A methionine on a helix of the target lay at the centre of the binding site, its greasy side chain surrounded by arginines, glutamates and a tyrosine. The target was NrdI from Macrococcus, a flavoprotein involved in assembling class Ib ribonucleoside-diphosphate reductase. All structures here, and all gains, losses and ties, were computed rather than measured.

Target sequence: MKKIKIVYYSRTGNVKAFVERYLNEYETVDISEVKAINTPYVLITPTYDFGQVPEVVTKWLRKNNGCMVGVIASGNMAWGKLYGHAGDVLSDMYDVPLLAKFELRGNVADGMRIEYELERLLDEKGKIL

Starting minibinder, 82 residues: SEEEREARRLRKRLARLFGRLLWLLRDPSSDLDEIERVLEQIKAVIRQVKDVSPSAKEEDIAILEKVVARAEAELERRRAAQ

Modelled complex:
Amino acid sequence: MKKIKIVYYSRTGNVKAFVERYLNEYETVDISEVKAINTPYVLITPTYDFGQVPEVVTKWLRKNNGCMVGVIASGNMAWGKLYGHAGDVLSDMYDVPLLAKFELRGNVADGMRIEYELERLLDEKGKIL
Amino acid sequence: SEEEREARRLRKRLARLFGRLLWLLRDPSSDLDEIERVLEQIKAVIRQVKDVSPSAKEEDIAILEKVVARAEAELERRRAAQ
């Protein structure tokens, strides 16, 4: 099966470092390099202080949410229940699964979990379609 | 290199097993024998990675072994609750 496309935003480099190190077999695209996307994709977004979705992400999604099939969020565990809250917000707003949260640059276990979730998401869509 | 190709193959197998393990652990009603079987397979693959690729990052291996230990503790907790 074809691997699902990943669209990400990375302000501080944490998300970029994560996708490059642990999701290097996937087609990954920085949000700033794509104006419109018409194929299924999973979004990876950082979480800003107080659990906020970055404004860049919300503005881009106004035009591009139609093909988003899942979301992954990064955060900082120091925020407690607001850790990765941007993922909860977007999952709720667009009715897509929140596949995972990871802290900062993530680690190998985050990468393995996310790989599994991406494969399951694609398999579930194949069964329905 | 042959070492790199084998390590990549083992990493892929490990990712599938690890993802399966985490999926099973989300559901408190999962078959405990299946969780145990997956854990044993993960441990075996980790040993193979260490044998085949001495250059494997020690930090990554330590993280995986910590997650395995947490999963084993959770399995023990669930078995005791039966």
């Amino acid at each position: 099966m074809k691997k699902i496309k990943i669209v990400y935003y990375s302000r501080t480099g944490n998300v970029k470092a994560f996708v490059e190190r642990y999701l290097n077999e996937y087609e990954t695209v920085d949000i700033s390099e794509v104006k419109a996307i018409n194929t299924p994709y999973v979004l990876i977004t950082p979480t800003y202080d107080f659990g906020q979705v970055p404004e860049v992400v919300t503005k881009w999604l106004r035009k591009n949410n139609g093909c988003m099939v899942g979301v992954i969020a990064s955060g900082n565990m120091a925020w407690g229940k607001l850790y990765g809250h941007a993922g909860d917000v977007l999952s709720d707003m667009y009715d897509v699964p929140l596949l995972a949260k990871f802290e900062l640059r993530g680690n190998v276990a985050d990468g393995m979990r996310i790989e599994y979730e991406l494969e399951r998401l694609l398999d579930e869509k194949g069964k329905i379609l | 290199s042959e070492e790199e190709r084998e390590a990549r193959r083992l990493r892929k197998r490990l990712a599938r097993l690890f993802g399966r393990l985490l999926w099973l652990l989300r559901d408190p009603s999962s078959d405990l024998d299946e969780i145990e079987r997956v854990l044993e397979q993960i441990k075996a693959v980790i040993r193979q990675v260490k044998d085949v690729s001495p250059s494997a990052k020690e930090e990554d291996i330590a993280i995986l072994e910590k997650v395995v230990a947490r999963a084993e503790a959770e399995l023990e907790r669930r078995r005791a609750a039966q």

The binder met the target's Met112 and its neighbours with its first and third helices. Every edit was made to the binder, on the running best.

Round 1 made R26Y in the first helix, where arginine formed a salt bridge with target Glu117. Predicted affinity decreased relative to the running best. The variant could not be placed reliably, plausibly because neutral tyrosine could not replace the charge pairing.

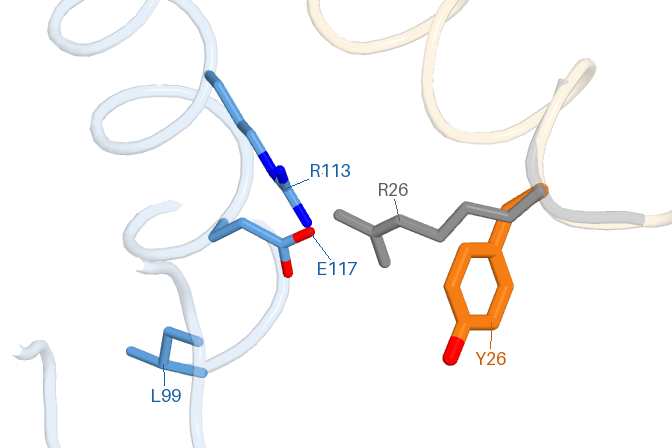
R26Y overlaid on the earlier pose near target Leu99, Arg113 and Glu117, with the old side chain gray, the new one orange and target residues blue. In every panel, a dashed line is a polar contact in that particular model; only those that persist from model to model count as bonds in the text.

Round 2 combined L22Y and W23E, whose original residues lay against target Arg113 and Arg120, respectively. The pair amounted to a neutral change in predicted binding and was not kept. Tyrosine still touched Arg113, while glutamate packed against and hydrogen-bonded to target Tyr116 and formed a salt bridge with Arg120. Repulsion between binder Arg26 and Arg120, now close together, may have offset these gains.

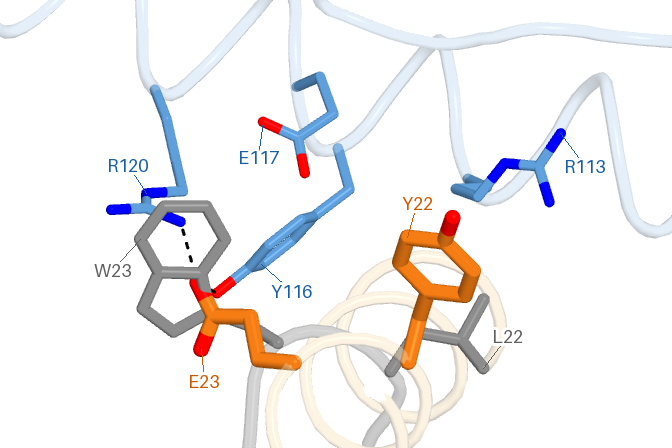
L22Y and W23E with target Arg113, Tyr116, Glu117 and Arg120.

Round 3 paired G19S, at a glycine grazing target Tyr116, with R26Q, at the arginine bridging to Glu117. The modelled effect on binding was negative. No dependable pose emerged; either the lost charge or the added bulk could have been responsible.

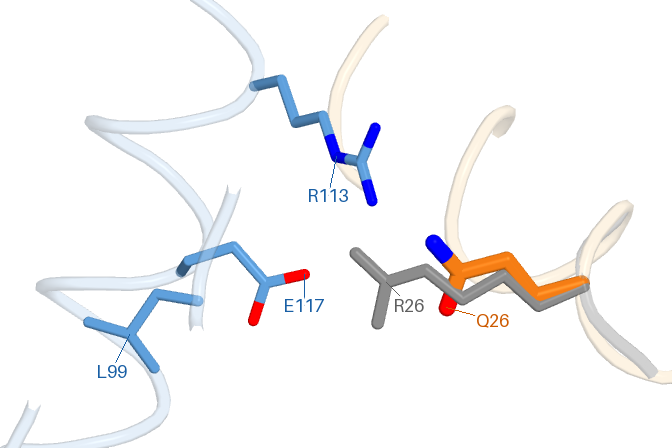
R26Q overlaid on the earlier pose near target Leu99, Arg113 and Glu117.

Round 4 tested W23H alone, replacing the tryptophan on target Arg120. Its predicted binding was judged about equivalent, and the running best stood. Histidine rested on target Tyr116 instead, apparently trading one packing contact for another.

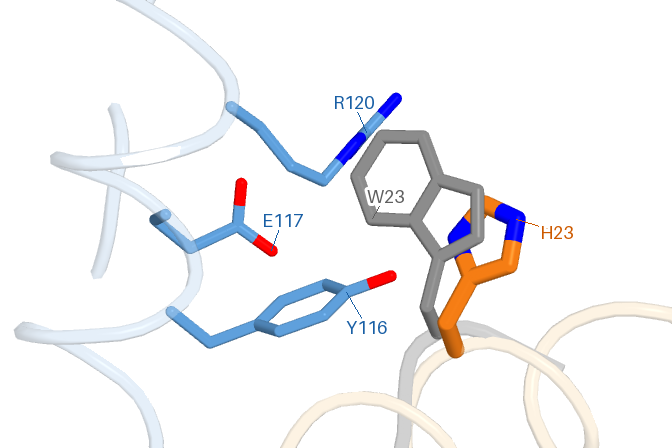
W23H with target Tyr116, Glu117 and Arg120.

Round 5 introduced G19N at the glycine beside target Tyr116. What this did to modelled binding was weaken it. The pose became uncertain, as in the serine variant, suggesting little room for a side chain here.

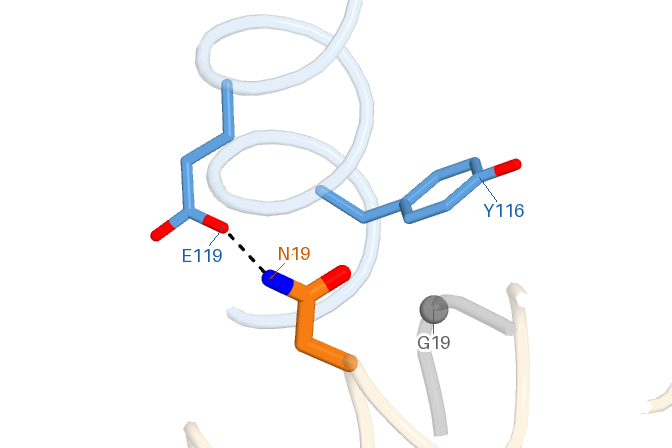
G19N with target Tyr116 and Glu119.

Round 6 joined R11A and L22F in the first helix, where arginine paired with target Glu115 and leucine leaned on Arg113. With both edits, recognition of the target was expected to deteriorate. No convincing pose was found. Alanine could not form the salt bridge, but the two effects could not be separated.

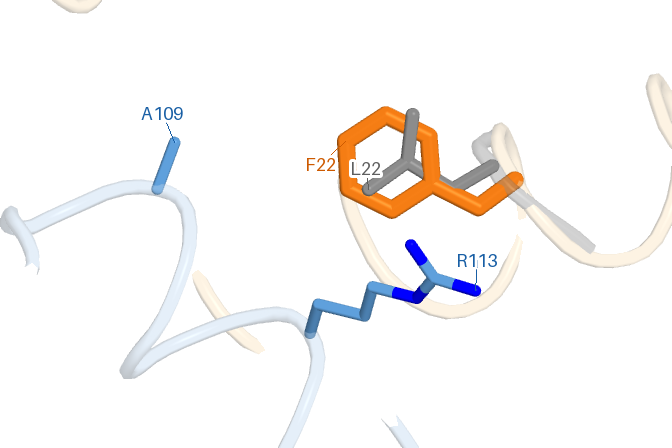
L22F overlaid on the earlier pose near target Ala109 and Arg113.

Round 7 made D60H and I63L in the third helix. The aspartate formed a salt bridge with target Arg21 and touched Val108, while the isoleucine sat against Asn107 and Val108. Computed affinity fell below that of the running best. The binder's placement was unresolved, perhaps through loss of the negative charge or the altered shape against Val108.

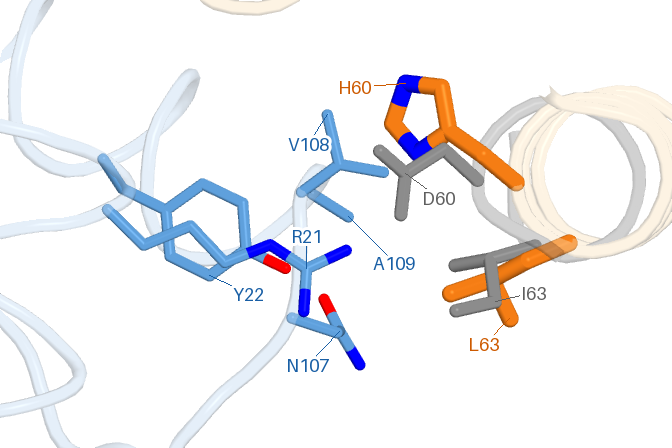
D60H and I63L overlaid on the earlier pose near target Arg21, Asn107 and Val108.

Round 8 made F18M, at a first-helix phenylalanine resting on target Met112. This was a predicted upgrade to binding, and it became the running best. Methionine kept the same partner, and its flexible, nonpolar chain may have fitted more closely than the rigid ring.

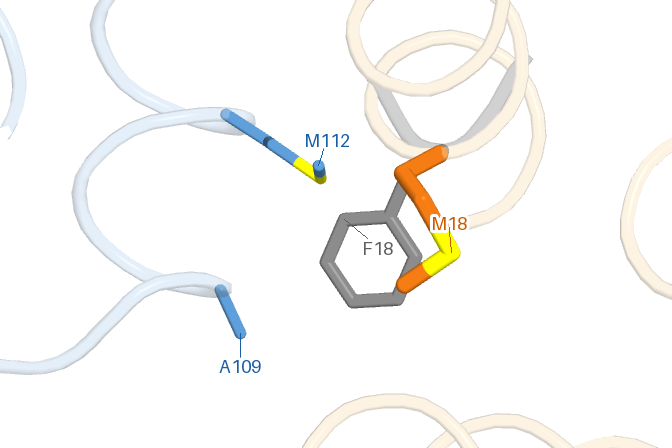
F18M with target Ala109 and Met112.

Round 9 combined R11M, at an arginine now only brushing target Tyr22 and Met112, with M18R, at the methionine just introduced against Met112. The predicted effect on binding was strongly negative. The variant had no reliable pose. A charge forced into the hydrophobic contact was a likely cause, though it was not tested alone.

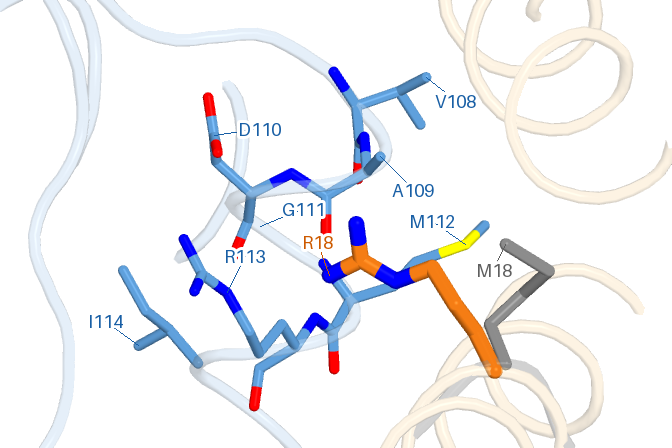
M18R overlaid on the earlier pose near target Ala109, Met112 and Arg113.

Round 10 paired R16F with W23H in the first helix. The arginine had formed a salt bridge with target Glu119, and the tryptophan had covered Tyr116 and Arg120. Predicted binding was judged far better, and both edits were carried forward. Phenylalanine packed against Tyr116, while histidine touched Tyr116, Glu117 and Arg120 and hydrogen-bonded to Glu117. Since W23H alone had been neutral on an earlier design, the gain may have come from the new aromatic contact or from the two rings acting together.

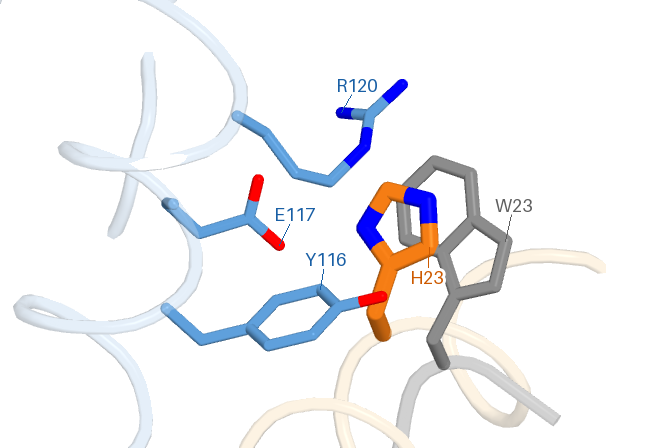
W23H with target Tyr116, Glu117 and Arg120.

Round 11 made R11E and L17V, where the arginine just reached target Val108 and the neighbouring first-helix leucine had no stable target contact. The edits weakened computed binding. Neither new residue held on to the target, so the contacts explained little.

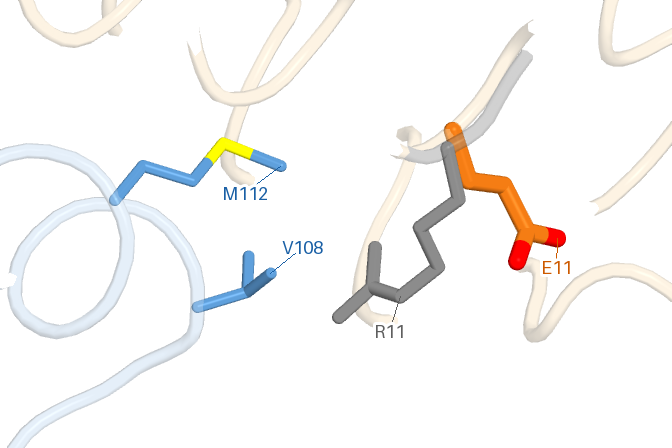
R11E with target Val108 and Met112.

Round 12 combined A15G and R26F. The alanine sat against target Met112; the arginine paired with Glu117 and now also hydrogen-bonded to the backbone of the target loop at Leu98 and Leu99. Recognition was expected to deteriorate sharply. Glycine scarcely reached Met112, and phenylalanine only skimmed target Arg113. Lost packing and lost polar anchoring probably both mattered, and glycine may also have loosened the helix.

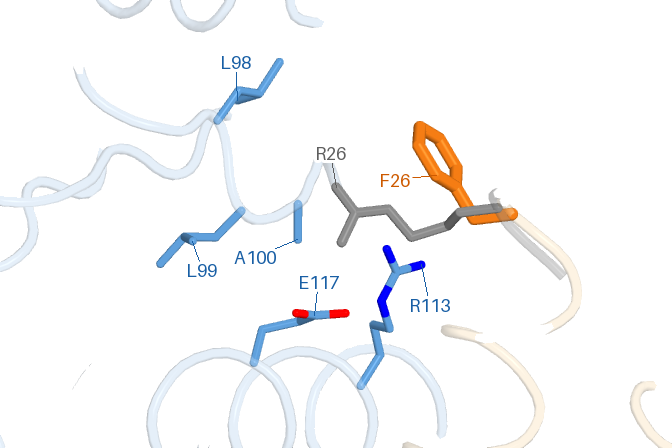
R26F with target Leu98, Leu99, Arg113 and Glu117.

Round 13 tested L22F alone, at the leucine on target Arg113. Predicted affinity decreased relative to the running best. Phenylalanine kept that contact, but binder Arg26 lost its salt bridge to Glu117, a possible cause even though binder Arg11 regained one with Glu115. Ring size alone seemed an insufficient explanation, since tyrosine had been tolerated alongside W23E.

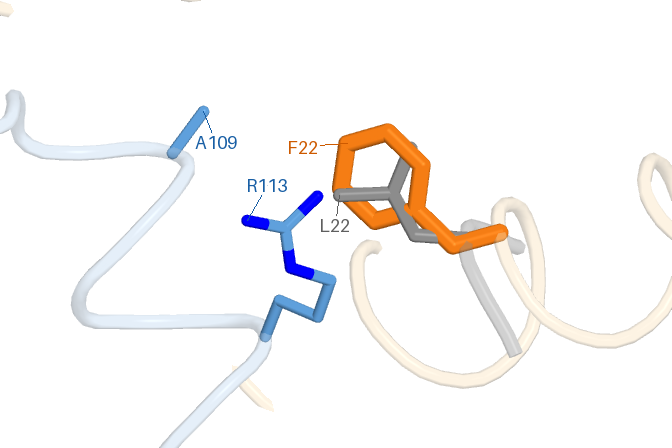
L22F with target Ala109 and Arg113.

Round 14 made I42V and D51E in the second helix, where neither residue had a lasting target contact. The pair was a modelled upgrade to binding and became the running best. The new residues also stayed clear of the target, leaving the gain unexplained by contacts.

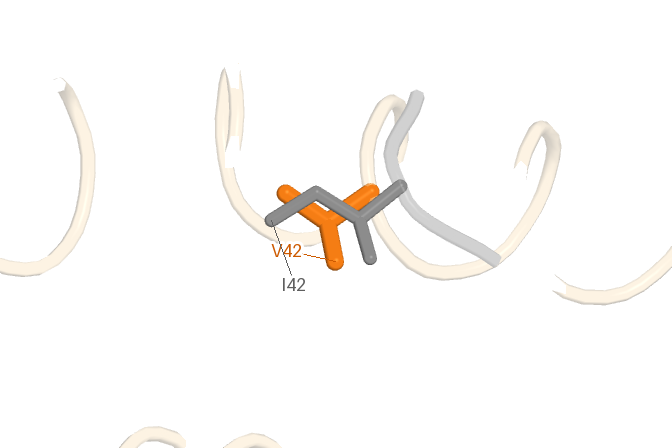
I42V, with no target residue close enough to be drawn.

Round 15 made V45A, at another second-helix position away from the interface. The predicted effect on binding was neutral, and the edit was not kept. Alanine likewise made no regular target contact, consistent with a minor role in recognition.

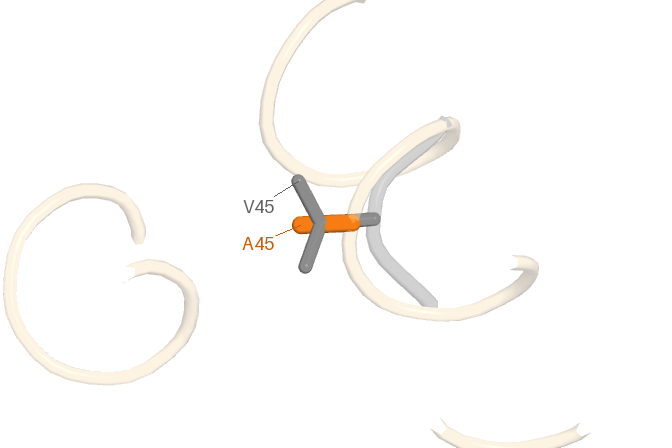
V45A, with no target residue close enough to be drawn.

Round 16 paired K12N, at a first-helix lysine bridging to target Glu25, with I63F, at the isoleucine on Asn107 and Val108. Computed binding was judged far worse. Asparagine lost touch with the target, while phenylalanine kept both partners. The missing salt bridge was the visible change, though the larger ring may also have fitted poorly.

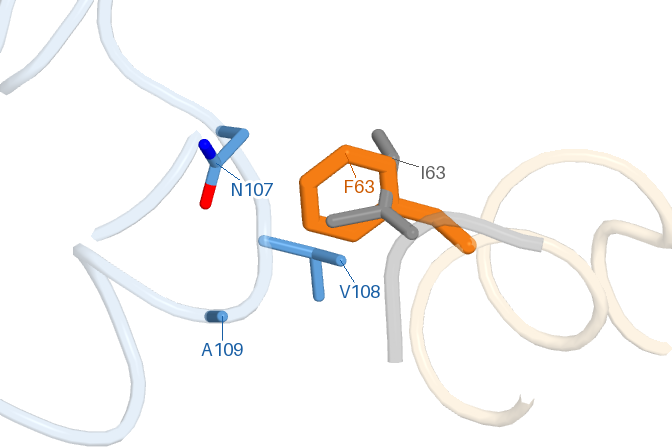
I63F with target Asn107, Val108 and Ala109.

Round 17 combined L22K, at the leucine on target Arg113, with D60E, at the aspartate engaging Arg21 and Val108. The edits greatly weakened predicted binding. Both new residues kept their partners, but binder Arg26 lost its hydrogen bond to the backbone of target Leu99. Lysine may have been repelled by Arg113, or the longer glutamate may have shifted the binder.

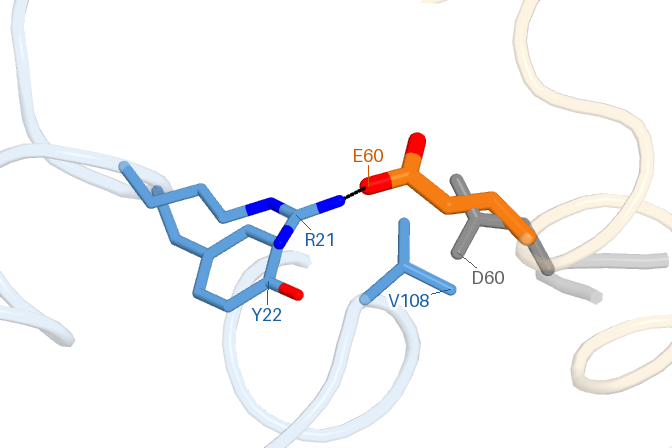
D60E with target Arg21, Tyr22 and Val108.

The best design overall came from round 14 and carried R16F, F18M, W23H, I42V and D51E. It was predicted to bind far better than the starting design, with a confidently modelled interface.

Final sequence: SEEEREARRLRKRLAFLMGRLLHLLRDPSSDLDEIERVLEQVKAVIRQVKEVSPSAKEEDIAILEKVVARAEAELERRRAAQ

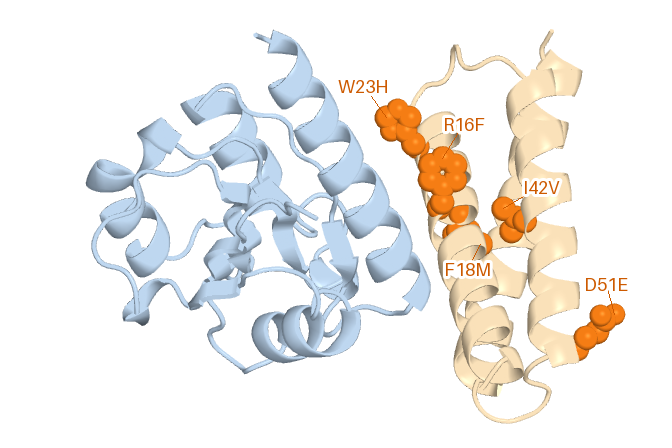
The final complex, with the target pale blue, the binder pale orange and the side chains that differ from the start as orange spheres.

The predictions favored a nonpolar cluster around target Met112, supplied by binder Leu14, Ala15, Met18 and Leu64, with Ile63 against Asn107 and Val108 and Leu22 against Arg113. Around target Tyr116 they favored binder Phe16 and His23 together, with Arg20 adding a hydrogen bond and Gly19 leaving room. Complementary charges held the edges: binder Arg26 with target Glu117 and the nearby loop backbone, Lys12 with Glu25, and Asp60 with Arg21.

The clearest binder changes to avoid, each disfavored on its own, were tyrosine at 26, asparagine at 19 and phenylalanine at 22. Arginine at 18, lysine at 22, glycine at 15 and replacements of Arg11, Lys12, Asp60 or Ile63 also accompanied weaker predicted binding, but only in pairs, so their individual costs remained uncertain.